Tuning a minibinder for a PilZ domain-containing protein

A tryptophan sits among arginines, leucines and a proline on the strands that form this site, with a charged stretch of helix nearby. The target is a PilZ domain-containing protein from unclassified Acidobacteriota, and the binder is a helical minibinder of 65 residues. All structures and outcomes here come from computation, not experiment.

Target sequence: MDDERRSDRRVGVNLSTRWRGVTGSHEGRIEDLSVNGCFVNTKGAADVGEIISLLIKRPSGQWLPLRGKVVSTQQLVGFSLSFSILDEKEQQSLRELVEIHA

Starting binder: MKIEDYTEEELKKLLEKYGFNPKNEEKNLKIFLEFAKEYGLEDAETAIRFFKDFFPEMEKKYKNQ

Modelled complex:
């Protein structure tokens, strides 16, 4: 079960993000993160099913570009994102980011 | 391929491939390079895909400078 836990593990984070959806570009905070998705705390609005382009600022100061689909929203708080199919570079960067905060 | 591995003309052609108007190629290239530098994006196609996603806001940003 360790492999399933690692692939599903969500870690608490507090990372700056900039994201774009239908309503334009917005800022926010990434509050939890796994290799499959994240929660974005933001004042910007997004709807379930919406495709989001996301730039996450890593602790190093470098930005990680990701894309995903909104899977749920929390009114006045933010939304959960499920990441799209990632290339190997993106997957590795995401795994490293999760492991740093594990 | 990294952005640094392309000539300016190759980058202009790549931007056109992704739907940017070639009549504005000098302006678009300038904004693209500033975008890529701001976010530390090194891979050319990744940077262009995200530049396209953020282009409406980026164009406004540099228009108002």
């Amino acid at each position: 079960m360790d492999d399933e836990r690692r692939s599903d593990r969500r870690v608490g984070v507090n990372l700056s993000t900039r994201w774009r959806g239908v309503t334009g570009s917005h800022e926010g905070r990434i509050e939890d993160l796994s290799v499959n998705g994240c929660f974005v705390n933001t004042k910007g609005a997004a709807d379930v099913g919406e495709i989001i382009s996301l730039l996450i600022k890593r602790p190093s100061g470098q930005w990680l570009p990701l894309r995903g689909k909104v899977v749920s929203t929390q009114q006045l708080v933010g939304f959960s994102l499920s990441f799209s199919i990632l290339d190997e570079k993106e997957q590795q960067s995401l795994r490293e980011l999760v492991e740093i905060h594990a | 391929m990294k952005i640094e591995d392309y000539t300016e003309e190759e980058l202009k052609k790549l931007l056109e491939k992704y739907g940017f108007n070639p009549k504005n190629e000098e302006k678009n290239l300038k904004i693209f390079l500033e975008f890529a530098k701001e976010y530390g994006l090194e891979d050319a196609e990744t940077a262009i895909r995200f530049f396209k996603d953020f282009f409406p806001e980026m164009e406004k940003k540099y228009k108002n400078q």

Mutated positions always belong to the binder, and the residues they touch belong to the target. Each design is made from, and compared with, the best design so far.

Q: Y39, in helix 2, rests against the target's R18, L55 and W63, while loop residue E42 grazes Q62. Are Y to D at position 39 and E to T at position 42 likely to reinforce the interaction?

A: No, it is predicted to be badly undermined, and no reliable binding arrangement emerges. A small, charged aspartate probably cannot cover leucine and tryptophan as a ring does, though either mutation could contribute.

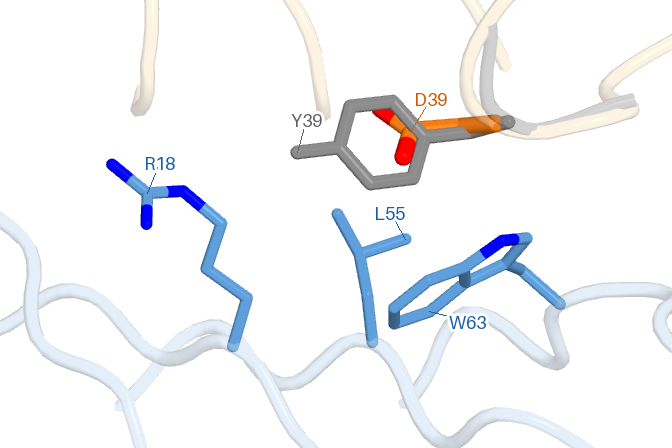
Y to D at position 39, overlaid on the earlier pose by the target's R18, L55 and W63, with the old side chain gray, the new one orange and target residues blue. These views use one predicted model apiece and draw its polar contacts as dashes; only those that persist from model to model count as bonds in the text.

Q: In helix 3, T46 touches the target's P65, and F54 lies across R18, W19, R20, S25 and L55. With T to V at position 46 and F to V at position 54, would the binder lose grip?

A: Yes, its predicted grip loosens sharply, and its placement becomes uncertain. Valine is probably too short to replace the ring, but the two effects cannot be separated.

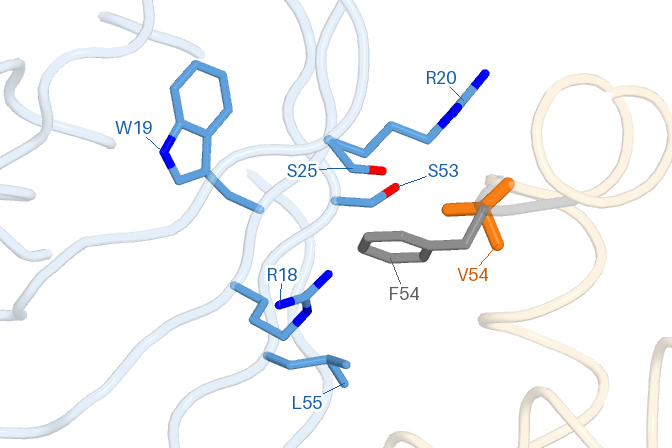
F to V at position 54, with the target's R18, W19, R20, S25 and L55.

Q: Also in helix 3, A44 has no lasting contact, while F50 meets the target's S53, L55, P65, L66 and R67. A colleague expects poorer binding from A to P at position 44 and F to S at position 50. Do you?

A: Binding is predicted to be stronger, and both mutations are carried forward. P44 makes no steady contact and S50 touches only P65. However, the binder's G40 backbone gains a hydrogen bond to Q62, and its D43 and R49 form salt bridges with K89 and E90, respectively. A smaller side chain, or a proline near the start of the helix, may let the binder settle differently.

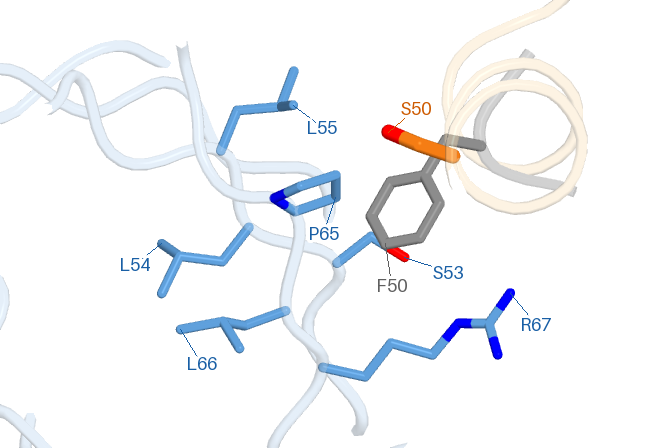
F to S at position 50, with the target's S53, L55, P65, L66 and R67.

Q: E8, in helix 1, has no regular contact with the target. Would E to D at position 8 hurt how the binder sticks?

A: No real effect is predicted, and the mutation is not kept. D8 preserves the charge and likewise stays out of the interface.

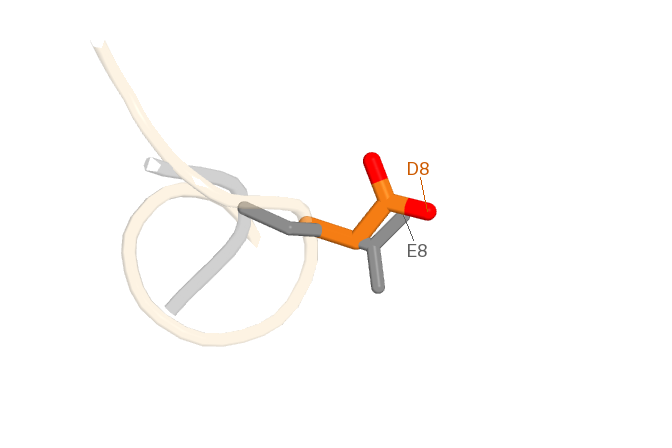
E to D at position 8, with no target residue close enough to draw.

Q: Besides its side-chain contacts, Y39 now shares a backbone hydrogen bond with the target's W63. R49, in helix 3, pairs with D87 and E90 but sits near the positive R67. What should we expect from Y to V at position 39 and R to Q at position 49?

A: Predicted binding is greatly impaired, with no dependable pose. Losing both an aromatic ring and a bridging positive charge is a plausible cause.

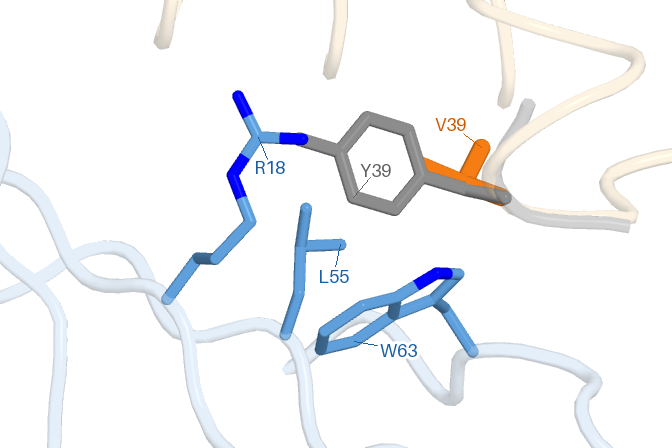
Y to V at position 39, with the target's R18, L55 and W63.

Q: T46 leans on the target's P65, and K60, later in helix 3, has no steady partner. What is the verdict on T to I at position 46 and K to E at position 60?

A: Beneficial in the prediction, so both are kept. I46 reaches K89 as well as P65, E60 finds no partner, and the binder's R49 is no longer close to R67. Isoleucine may fit well between the proline ring and lysine's carbon chain, though the charge reversal could also help.

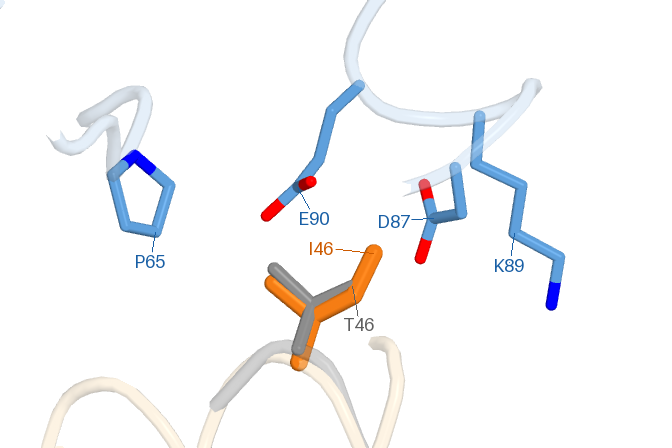
T to I at position 46, with the target's P65, D87, K89 and E90.

Q: Y39 lies against the target's R18, L55 and W63, and F54 against R18, W19, R20, S53 and L55. Are Y to R at position 39 and F to I at position 54 likely to strengthen the interaction?

A: No, it is predicted to be far weaker, and the complex cannot be modelled with confidence. Both rings go at once, and the new arginine might also repel R18.

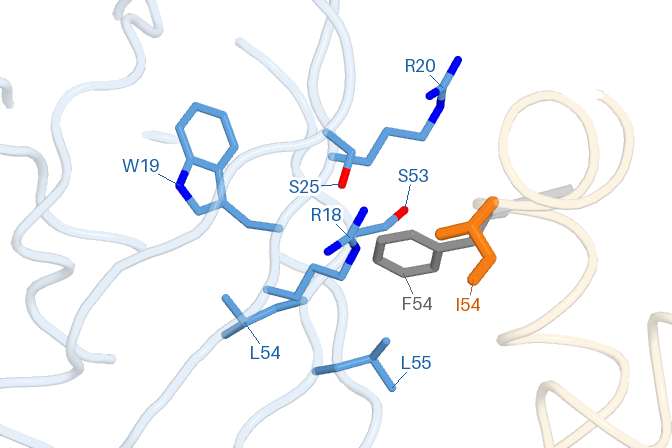
F to I at position 54, overlaid on the earlier pose by the target's R18, W19, R20 and L55.

Q: M58, in helix 3, makes no lasting target contact. Would M to E at position 58 loosen the binder's grip?

A: No, the predicted grip tightens, and the mutation is kept. E58 forms a salt bridge with the target's R18. This attraction seems to outweigh the binder's K61 now lying near the same arginine.

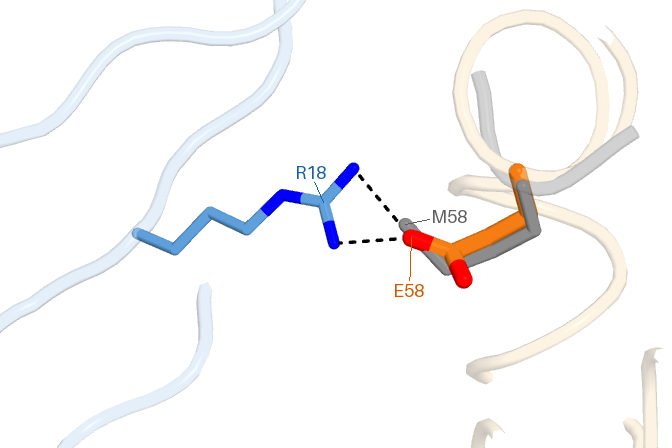
M to E at position 58, with the target's R18.

Q: I46 now touches the target's P65, K89 and E90, while R49 bridges D87 and E90. Is a colleague justified in expecting poorer binding from I to H at position 46 and R to Y at position 49?

A: Yes, far poorer binding is predicted. H46 hydrogen-bonds to D87 and touches K89 and E90 but leaves P65, as does the binder's S50. Y49 moves against R67 and L86. These new contacts apparently cannot replace the salt bridges and the cover over the proline.

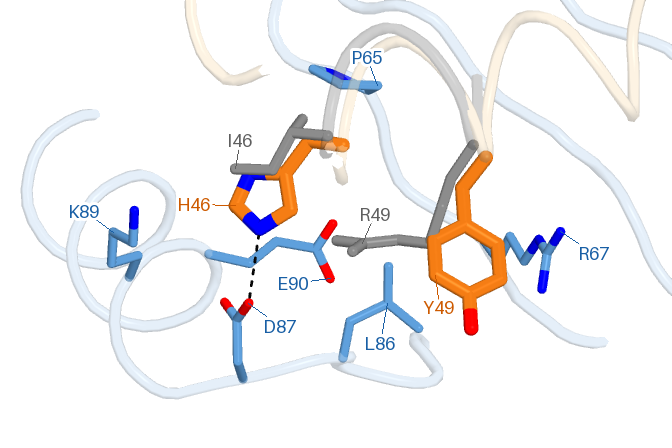
I to H at position 46 and R to Y at position 49, with the target's P65, R67, L86, D87, K89 and E90.

Q: I46 spans the target's P65, K89 and E90, and E58 pairs with R18. Would I to T at position 46 and E to Y at position 58 hurt binding?

A: Yes, they are predicted to hurt a great deal. T46 keeps only P65, Y58 has no steady contact, and the binder's E57 stops resting against R20. Giving up two earlier gains together probably explains the drop.

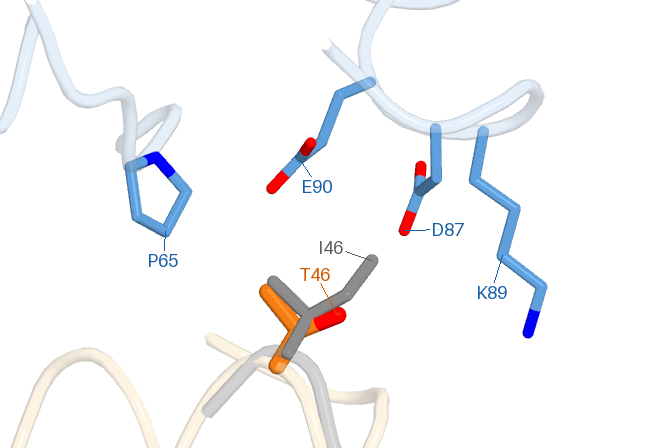
I to T at position 46, with the target's P65, D87, K89 and E90.

Q: F54 nestles among the target's R18, W19, R20, S53, L54 and L55. What is the expected outcome of F to Y at position 54?

A: Predicted binding is severely impaired. Y54 makes a backbone hydrogen bond with R20 but rests only against R20 and L55, and the binder's I46 loses E90. One added hydroxyl seems enough to spoil a close fit.

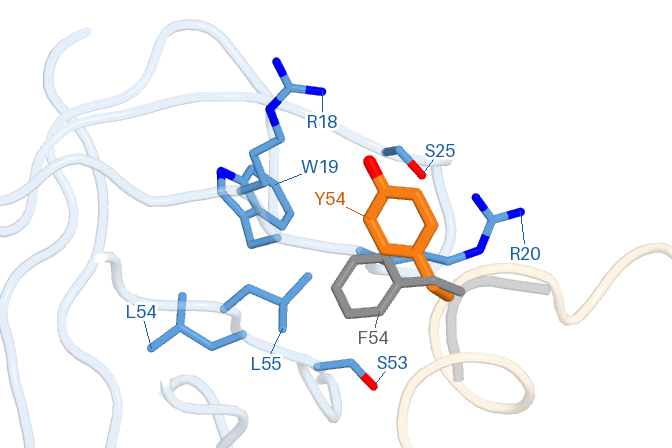
F to Y at position 54, with the target's R18, W19, R20, S53, L54 and L55.

Q: E57, in helix 3, touches the target's R20, G24 and S25, forming a salt bridge with R20 and a hydrogen bond to the S25 backbone. What is the verdict on E to N at position 57?

A: Strongly detrimental in the prediction. N57 holds no steady contact, and the binder's E58 also loses its bridge to R18. Shorter and uncharged, asparagine probably cannot anchor this end of the helix.

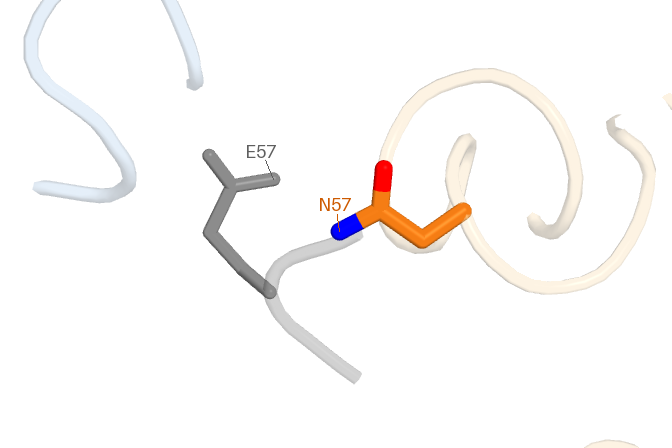
E to N at position 57, with the old binder overlaid on the new pose and no target residue close enough to draw.

Q: E42 now hydrogen-bonds to the target's Q62, and I46 contacts P65, K89 and E90. Are E to R at position 42 and I to R at position 46 likely to reinforce the interaction?

A: No, it is predicted to suffer heavily. R42 only brushes Q62. R46 bridges D87 and E90, but leaves P65 and approaches the positive K89, while the binder's R49 loses D87. The two neighbouring arginines may compete for the same acids.

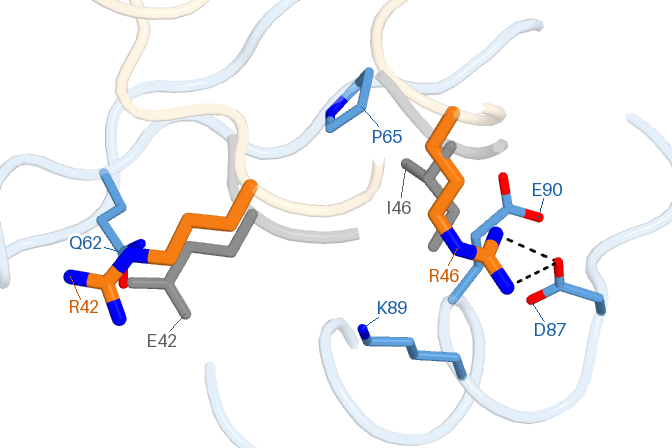
I to R at position 46 and E to R at position 42, with the target's Q62, P65, D87, K89 and E90.

Q: F35, in helix 2, touches the target's L55, as does F54 in its site beside R18, W19 and R20. With F to A at position 35 and F to Y at position 54, would the binder lose grip?

A: Yes, its predicted grip is far looser, with no trustworthy pose. Y54 was already costly alone, so the alanine's share is unclear.

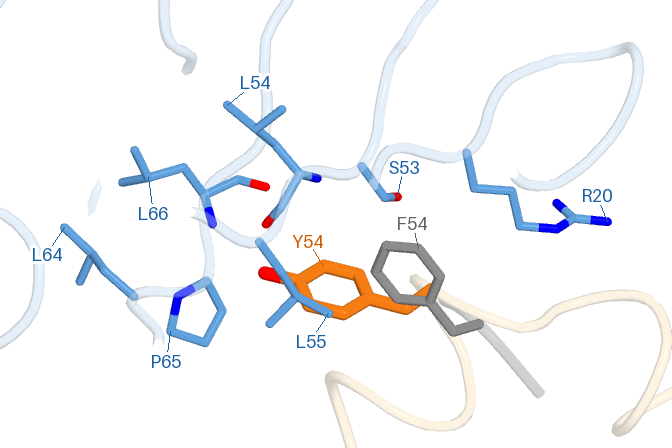
F to Y at position 54, overlaid on the earlier pose by the target's R20, S53, L54, L55 and P65.

Q: Neither N21, in a loop, nor K52, in helix 3, keeps contact with the target. A colleague suspects poorer binding from N to D at position 21 and K to P at position 52. What is your opinion?

A: The prediction agrees: binding is far poorer, and no clear pose appears. Contacts do not explain this, but a proline in mid-helix may distort the helix that carries most of the interface.

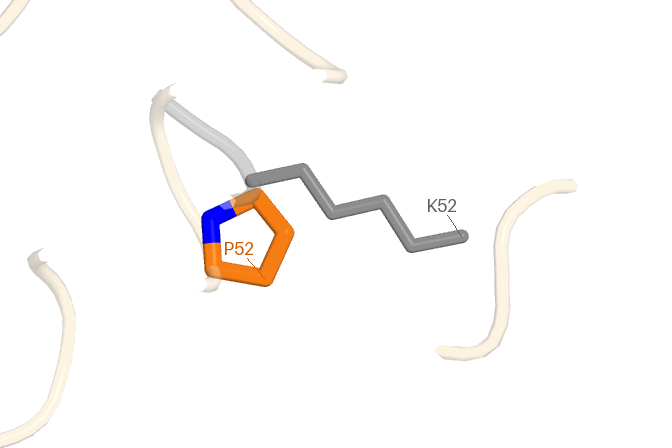
K to P at position 52, with no target residue close enough to draw.

Q: Loop residue L41 sits against the target's P65, and E57 holds R20 and the S25 backbone. Would L to Q at position 41 and E to S at position 57 hurt how the binder sticks?

A: Yes, they are predicted to hurt badly, leaving the pose unresolved. Serine, like asparagine, lacks glutamate's reach and charge, and polar glutamine may suit the proline less well than leucine.

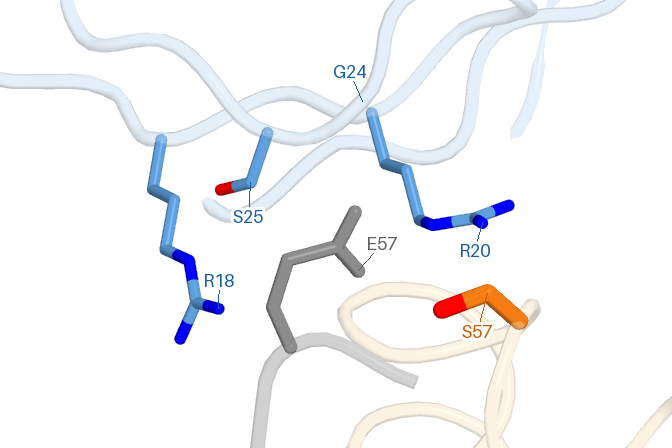
E to S at position 57, overlaid on the earlier pose by the target's R18, R20, G24 and S25.

The best design overall carries P44, I46, S50, E58 and E60. It is predicted to bind far better than the start, and its interface is modelled with confidence.

Final binder: MKIEDYTEEELKKLLEKYGFNPKNEEKNLKIFLEFAKEYGLEDPEIAIRSFKDFFPEEEEKYKNQ

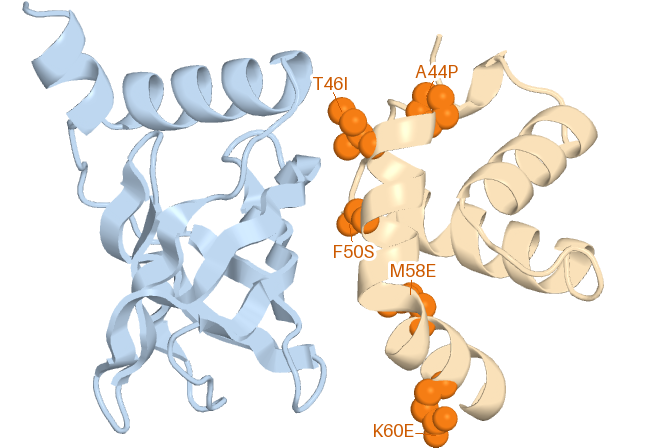
The final complex, with the target pale blue, the binder pale orange and side chains that differ from the start as orange spheres.

For this target, the predictions favor phenylalanine at binder position 54, against the target's R18, W19, R20 and L55, with glutamates at 57 and 58 to meet R20 and R18. Single mutations support all three choices.

Paired mutations give less certain support to the binder's Y39 against L55 and W63, nonpolar L41 and I46 with small S50 around P65, and R49 facing D87 and E90. In the final model, the binder's D43 and D53 also pair with K89 and R67.

The predictions argue against removing the rings at binder positions 39 and 54, adding a hydroxyl at 54, using a short neutral residue at 57, placing histidine or arginine at 46, or putting proline in the middle of helix 3.